A cysteine, with a leucine as its neighbour, marked one side of the binding site on this N-acetyltransferase family protein from Chloroflexota. Beside them ran a helix bearing glutamates, a phenylalanine and a histidine. The binder was a 65-residue minibinder that faced the site with two helices.

Target sequence: MTSGSVRVHIRDATLCDLPAMTTIYADAVEHTLATLDTSTPTLESRTEWFHHHDDRHSVLVADMAGKVIGWASVSAWSDKGGYRDTAEASVYVAPEWHRQGIGKTLLTELASRAQSIGLHVLLARISTTNQTSLNMVRGIGFGDVGTMREVGHKFGKPVDVQVLQMLLDGQPDASHSR

Starting binder: DLEDLMEEFREEANREYREARRVARRNPNPESRKLLRELARAMLAEYEELQEEFERLAERLRRRR

Co-folded model of the target and the binder:
């Protein structure tokens, strides 16, 4: 790859994107701590997951010349009504496209859409060893909440998970906070 | 041409799927969920068949050199 410029279009995921999204997710499940899911995803399982995303819970893809090279989603944090405006963000990029800003582009657009739809808080849960993802989410405005120690287990060892959040309603006016 | 047909299929399938999903959410019951799953499975199967036909045609054109 000698191109210094990647032309990527961020758009809503469609049903027909699920095979490519499933392939990307399966790689993350099998080889990484980007998810603590340990079950091999199937197209059927990911289609069922997709059914649960309504118009307030965007699923986006990064499309490069008709090829899906990454995806991002917000999912409801909890069925309890008090959490209706809180969602968890997830981003996955095909391995050959890592470190080219695609994850940041996806997450930035995802957050913008979540704000326009009326969500208030995005949460992220990221393995403490995934410094690339931690730096990315902090760079777009996620703040640290805390570390959940050893809450996960994958590849035969415990996994510490950092919890981060971003408030989407804009920053409080300083005069208002007085 | 064939790329245009693939895009048209994706767009129409997406419109139909989103409408079925809205109906299933408005009237949540086992039948509406079953219909949504059946629709999604049929659309994905048809899309896969179209992709395979596209790939076979592209390969045949390369072999006619």
């Amino acid at each position: 790859m000698t191109s210094g410029s990647v032309r990527v279009h961020i758009r809503d995921a469609t049903l027909c994107d699920l095979p490519a999204m499933t392939t990307i997710y399966a790689d993350a499940v099998e080889h990484t701590l980007a998810t603590l899911d340990t079950s091999t995803p199937t197209l059927e399982s990911r289609t069922e997951w997709f059914h649960h995303h309504d118009d307030r819970h965007s699923v986006l893809v990064a499309d490069m010349a008709g090829k899906v090279i990454g995806w991002a989603s917000v999912s409801a944090w909890s069925d309890k009504g008090g959490y209706r405006d809180t969602a968890e963000a997830s981003v996955y990029v095909a391995p050959e496209w890592h470190r080219q800003g695609i994850g940041k582009t996806l997450l930035t657009e995802l957050a913008s859409r979540a704000q326009s739809i009326g969500l208030h808080v995005l949460l992220a849960r990221i393995s403490t060893t995934n410094q690339t993802s931690l730096n990315m989410v902090r760079g777009i405005g996620f703040g640290d909440v805390g570390t959940m120690r050893e809450v996960g287990h994958k590849f035969g060892k415990p996994v510490d998970v950092q919890v981060l959040q971003m408030l989407l309603d804009g920053q409080p006016d300083a005069s208002h906070s007085r | 041409d064939l790329e245009d047909l693939m895009e048209e299929f994706r767009e129409e399938a997406n419109r139909e799927y989103r409408e079925a999903r809205r109906v299933a959410r408005r009237n949540p019951n086992p039948e509406s969920r079953k219909l949504l799953r059946e629709l999604a499975r049929a659309m994905l199967a048809e899309y896969e068949e179209l992709q395979e036909e596209f790939e076979r045609l592209a390969e045949r054109l390369r072999r006619r050199r």

Every structure and effect described here came from computer prediction, and binding was never measured. Each candidate was built from, and compared with, the best design so far, called the baseline.

## Candidate 1: R21K

Arg21, on the binder's first helix, lay against target His51 and hydrogen-bonded to the backbone of target Phe50 and His53. With R21K, the modelled interaction got stronger, and this candidate became the baseline.

Lys21 made the same contacts, so they did not explain the gain. Both side chains offer a long aliphatic stem and a positive tip that can donate hydrogen bonds to backbone carbonyls.

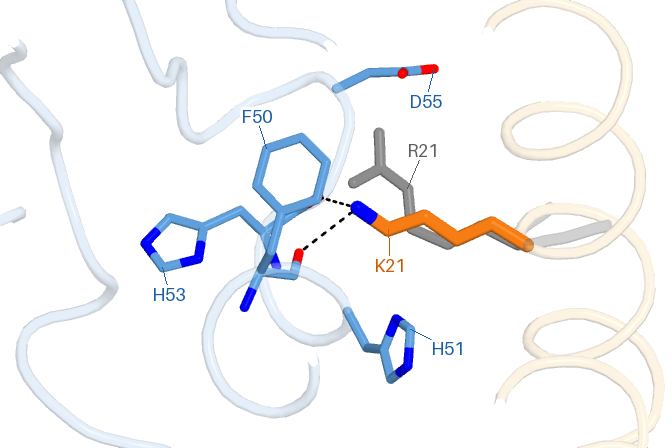
R21K near target Phe50, His51, His53 and Asp55, with the old side chain in gray, the new one in orange and target residues in blue. Each close-up shows one of several predicted models, with close polar atoms joined by dashes; the text follows the consensus of the predictions, so the two can differ.

## Candidate 2: Y17I+R25N

Both changes fell on the first helix. Binder Tyr17 touched target Leu15, Phe50 and His51 and hydrogen-bonded to His51, while binder Arg25 rested against target Asp54. The modelled interaction became much weaker.

No reliable placement of the binder emerged. Isoleucine lacks tyrosine's reach and hydroxyl, and asparagine lacks arginine's length and charge, so either change could have been responsible.

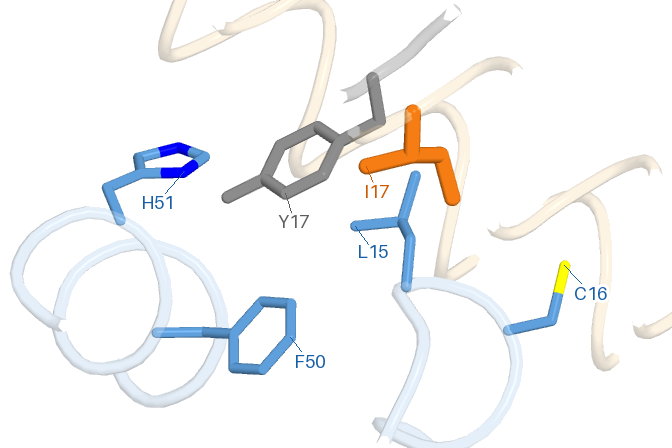
Y17I overlaid on the baseline pose, with target Leu15, Cys16, Phe50 and His51.

## Candidate 3: Y17V+L44F

This candidate shortened binder Tyr17, the partner of target Leu15, Phe50 and His51. It also enlarged Leu44, on the second helix, which nestled against target Leu15, Pro19 and Leu43. The result was a far weaker modelled interaction.

The binder's position became uncertain. Valine may have left a gap where the tyrosine ring had been, and phenylalanine may have crowded a space suited to leucine, but the effects could not be separated.

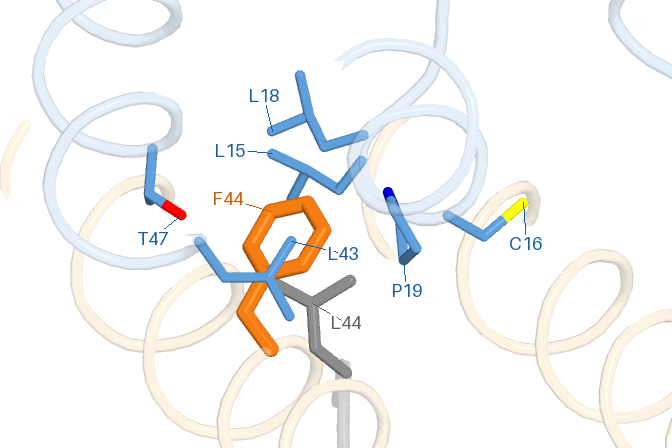
L44F among target Leu15, Cys16, Leu18, Pro19, Leu43 and Thr47.

## Candidate 4: R37H+Y47I

On the binder's second helix, Arg37 formed a salt bridge with target Glu48, and Tyr47 covered target Cys16. Replacing both weakened the modelled interaction sharply.

The prediction offered no dependable pose. Histidine is shorter than arginine and mostly neutral, making it a poor partner for a carboxylate, while isoleucine has no flat ring to lay over the cysteine. Either loss may have mattered.

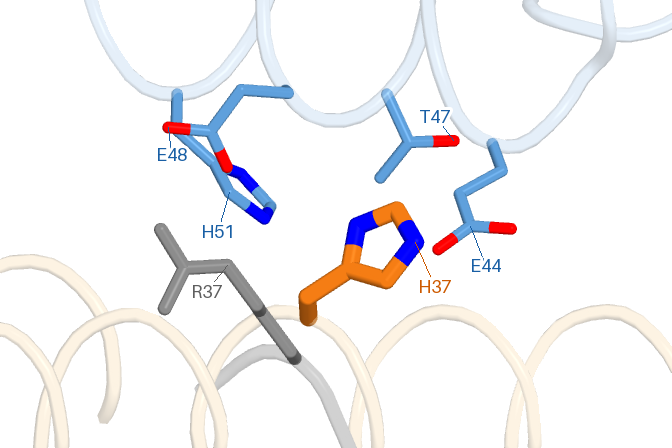
R37H beside target Glu44, Thr47, Glu48 and His51.

## Candidate 5: L36S+Y47L

Binder Leu36 leaned on target His51, and binder Tyr47 sat at the other end of the site, on target Cys16. With serine and leucine in their places, the modelled interaction was much weaker.

The complex could not be modelled with confidence. Serine probably gave His51 too little nonpolar cover. This was also another setback involving an aliphatic residue at position 47, suggesting a need for a ring there, although neither substitution was tested alone.

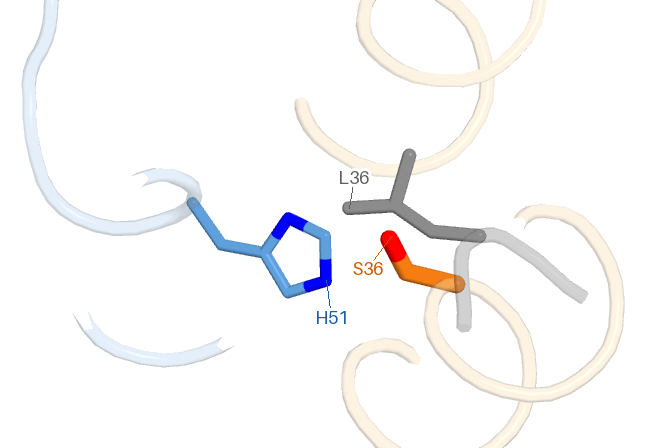
L36S overlaid on the baseline pose, next to target His51.

## Candidate 6: M43L+Y47W

These changes lay one turn apart on the second helix, where binder Met43 touched target Leu15 and binder Tyr47 touched target Cys16. The modelled interaction grew stronger, and both changes were carried forward.

Binder Leu43 kept the contact with Leu15. Trp47 still covered Cys16 and now hydrogen-bonded to its backbone. An indole can do both jobs, since it combines a broad nonpolar face with an NH donor. That was a plausible source of the gain, though the leucine may have contributed. Elsewhere, binder Arg10 came close to the like-charged target Arg11.

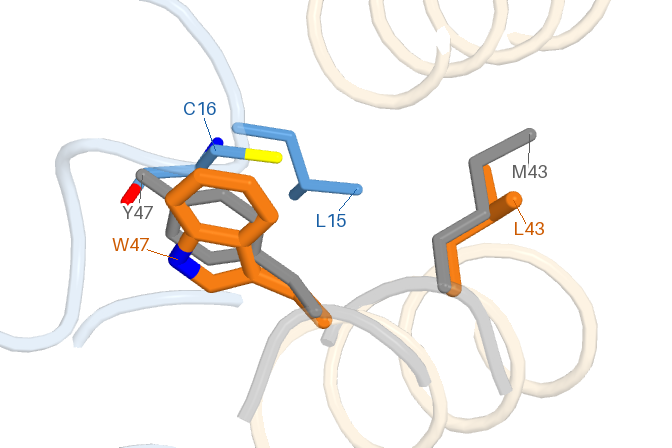
M43L+Y47W with target Leu15 and Cys16.

## Candidate 7: R33E+A40K

Binder Arg33 had no persistent contact with the target, whereas the small Ala40, on the second helix, sat against target Leu15. Together, the changes left the modelled interaction far weaker.

No trustworthy binding pose remained. Lysine probably forced bulk and charge into a tight nonpolar spot. The charge reversal at position 33 could also have hurt, given the acidic residues in the target's site.

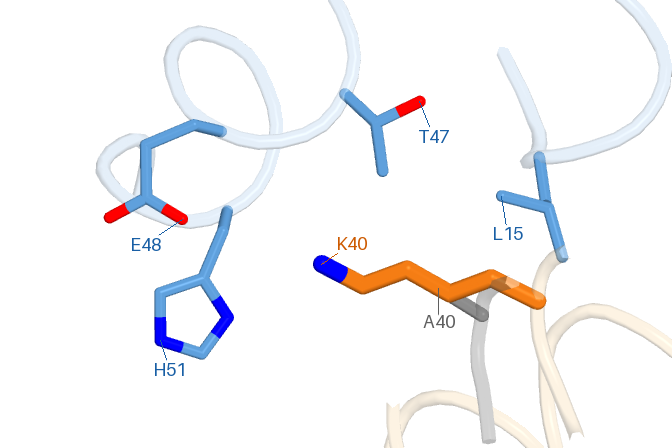
A40K near target Leu15, Thr47, Glu48 and His51.

## Candidate 8: L43A

Binder Leu43, which touched target Leu15, was trimmed to alanine. This single change made the modelled interaction much weaker.

The binder no longer had a well-defined position. Methionine and leucine had both reached Leu15, so the likely cost was lost nonpolar packing, either against the target or between the binder's own helices.

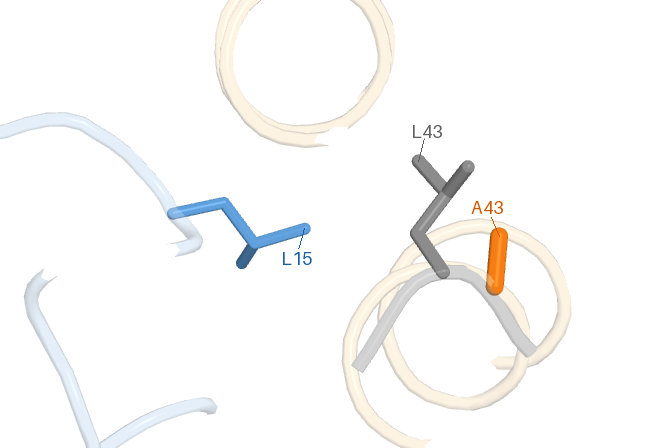
L43A overlaid on the baseline pose, beside target Leu15.

## Candidate 9: R10K+N14L

On the first helix, binder Arg10 touched target Cys16, formed a salt bridge with target Asp17 and lay near target Arg11. Binder Asn14 rested on target Thr14. A large weakening of the modelled interaction followed.

The pose was too uncertain to yield contacts. Lysine preserved the charge but not arginine's flat tip, and leucine put a nonpolar group where an amide had faced a polar loop. Which mattered more was unresolved.

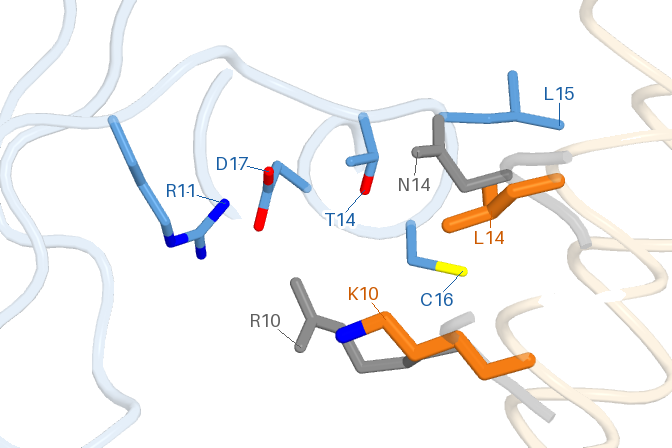
R10K+N14L with target Arg11, Thr14, Leu15, Cys16 and Asp17.

## Candidate 10: F9H

Phe9, on the binder's first helix, lay against target Cys16. When histidine replaced it, the modelled interaction got weaker.

His9 made no lasting contact with the target. Cysteine's polarizable sulfur sits well against nonpolar aromatic rings, and the smaller, more polar imidazole apparently served it less well.

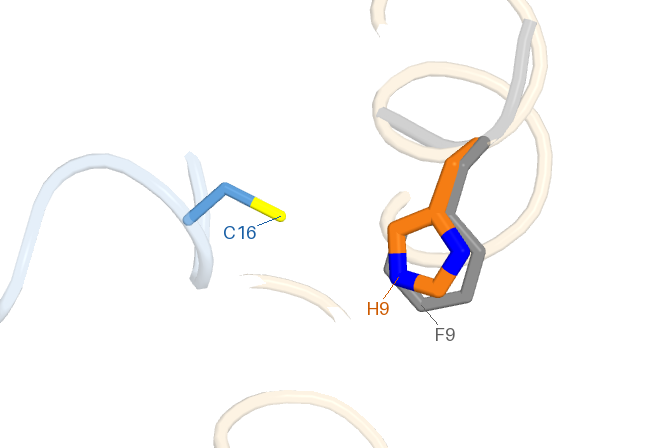
F9H next to target Cys16.

## Candidate 11: R10Q+L43G

Binder Arg10, which touched target Cys16 and paired with target Asp17 near Arg11, became neutral. Binder Leu43, in contact with target Leu15, lost its side chain altogether. The modelled interaction came out weaker.

Gln10 still touched Cys16, but both the salt bridge and the like-charge encounter disappeared. Gly43 made no stable contact, binder Ala40 lost touch with Leu15, and binder Leu44 picked up target Thr47, suggesting that the second helix had shifted.

Thinner packing around Leu15 again seemed a likely cost. Yet the setback was smaller than with L43A, although glycine removes more. Glutamine may have compensated, but the contacts did not settle this.

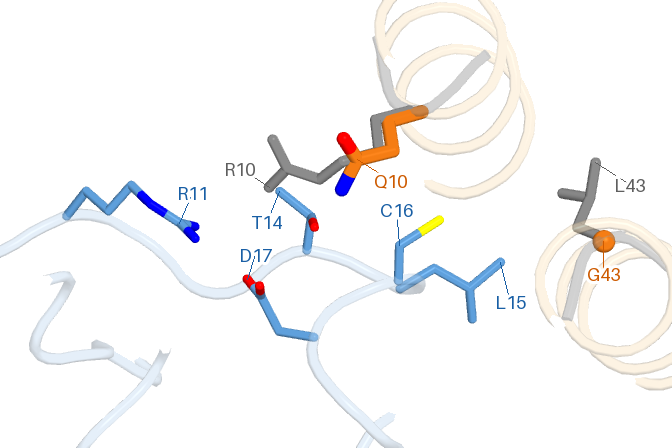
R10Q+L43G with target Arg11, Thr14, Leu15, Cys16 and Asp17.

## Candidate 12: K21L

Binder Lys21 lay along target His51 and hydrogen-bonded to the backbone of target Phe50 and His53. With leucine there, the modelled interaction was essentially unchanged, and the baseline kept its lysine.

Leu21 still touched His51 but could not make the hydrogen bonds. Meanwhile, binder Asn14 gained one to the backbone of target Leu15. Either that offset the loss, or the bonds from position 21 were worth little. Contact with His51 was common to arginine, lysine and leucine alike.

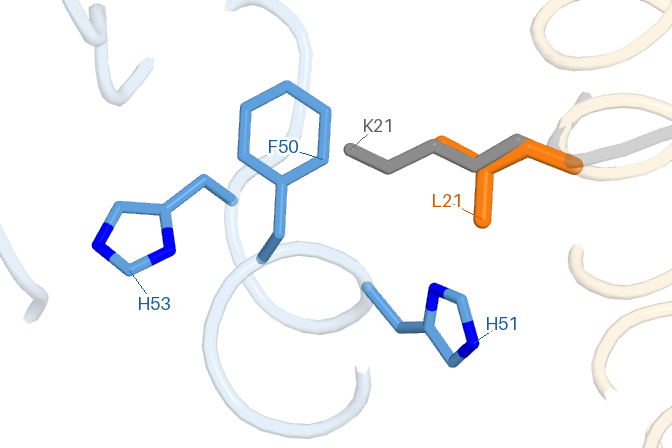
K21L beside target Phe50, His51 and His53.

## Candidate 13: N14D+L36F

Binder Asn14, against target Thr14, took on a negative charge, and binder Leu36, against target His51, became aromatic. The modelled interaction weakened greatly.

No convincing placement was found. Aspartate lacks the amide's hydrogen-bond donor and may have been repelled by target Asp17, while phenylalanine may have been too bulky beside His51. Neither explanation was tested separately.

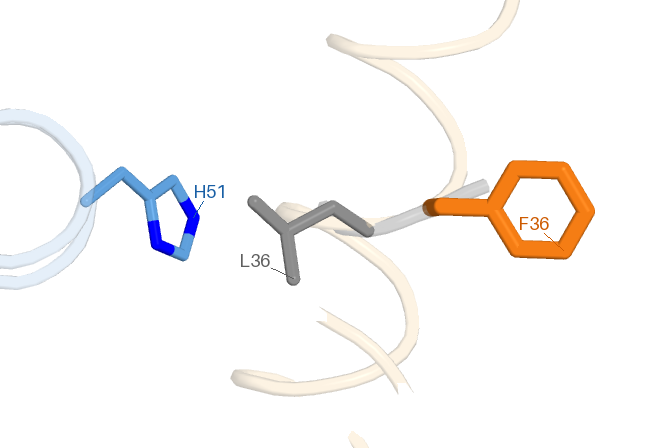
L36F overlaid on the baseline pose, with target His51.

## Candidate 14: Y17R

Binder Tyr17, which spanned target Leu15, Phe50 and His51 and hydrogen-bonded to the histidine, was changed alone. Arginine gave a far weaker modelled interaction.

The binder's placement again became unreliable. Arginine has length and hydrogen-bond donors, but it brought a charge to a largely nonpolar patch. Considered with the isoleucine and valine candidates, this suggested that the position needed tyrosine's aromatic ring, and perhaps its hydroxyl too.

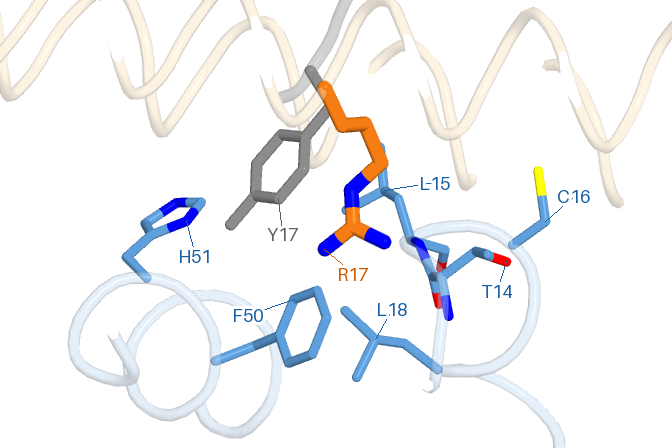
Y17R overlaid on the baseline pose, among target Thr14, Leu15, Cys16, Leu18, Phe50 and His51.

## Candidate 15: N14Q+E48L

Binder Asn14 touched target Thr14, while binder Glu48, on the second helix, had no consistent partner on the target. The pair of changes strengthened the modelled interaction, and both were kept.

Gln14 stayed against Thr14 and hydrogen-bonded to the backbone of target Leu15, perhaps reaching it more easily with an extra methylene. Leu48 made a new nonpolar contact with target Pro19, and binder Leu44 now touched target Thr47. Either change, or both, could have supplied the gain.

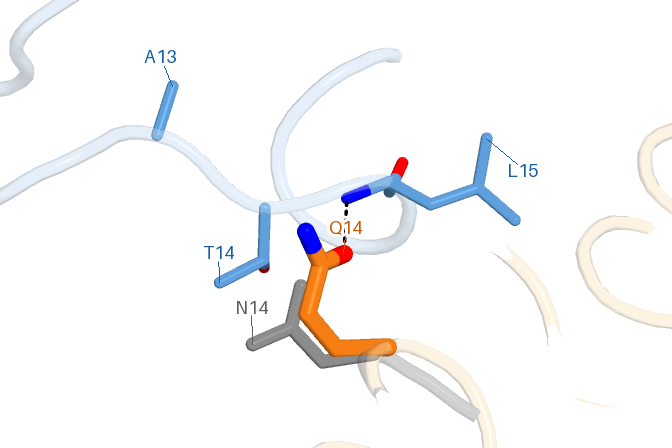
N14Q with target Ala13, Thr14 and Leu15.

## What the predictions favored

Candidate 15 was the best design overall, carrying N14Q+R21K+M43L+Y47W+E48L. Its modelled interaction was far stronger than that of the starting binder, and its interface was predicted with confidence.

Final binder: DLEDLMEEFREEAQREYREAKRVARRNPNPESRKLLRELARALLAEWLELQEEFERLAERLRRRR

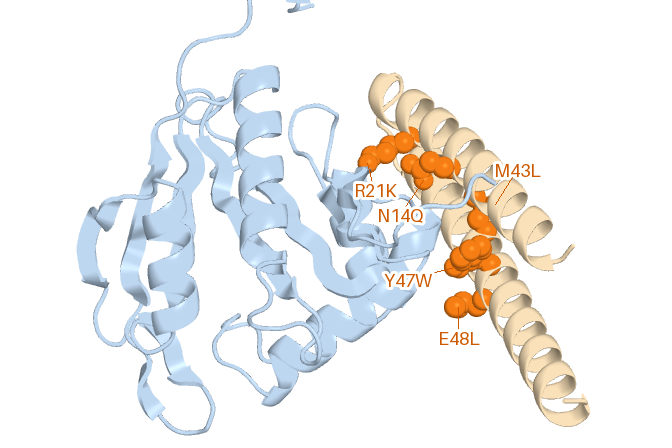
The whole final complex, with the target in pale blue, the binder in pale orange and the side chains that differ from the start as orange spheres.

The predictions favored a close-fitting, mostly nonpolar enclosure of target Leu15, built from the binder's Tyr17, a small Ala40, and leucines at 43 and 44. Tyr17 also linked this core to target Phe50 and His51. Over target Cys16, they favored aromatic rings, namely binder Phe9 and Trp47, and binder Leu48 extended the nonpolar surface to target Pro19.

Target His51 was flanked by binder Leu36 and by position 21, where lysine and leucine did about equally well. Binder Gln14 and Trp47 hydrogen-bonded to the target's backbone. At the rim, binder Arg37 and Arg41 paired with target Glu48 and Glu44, although their individual worth was never isolated.

The clearest things to avoid, each shown by a single change, were arginine in place of binder Tyr17, alanine at 43 and histidine at 9. Paired changes argued more tentatively against aliphatic residues at binder positions 17 and 47, bulk or charge at 40, phenylalanine at 36 or 44, serine at 36, and leucine or aspartate at 14.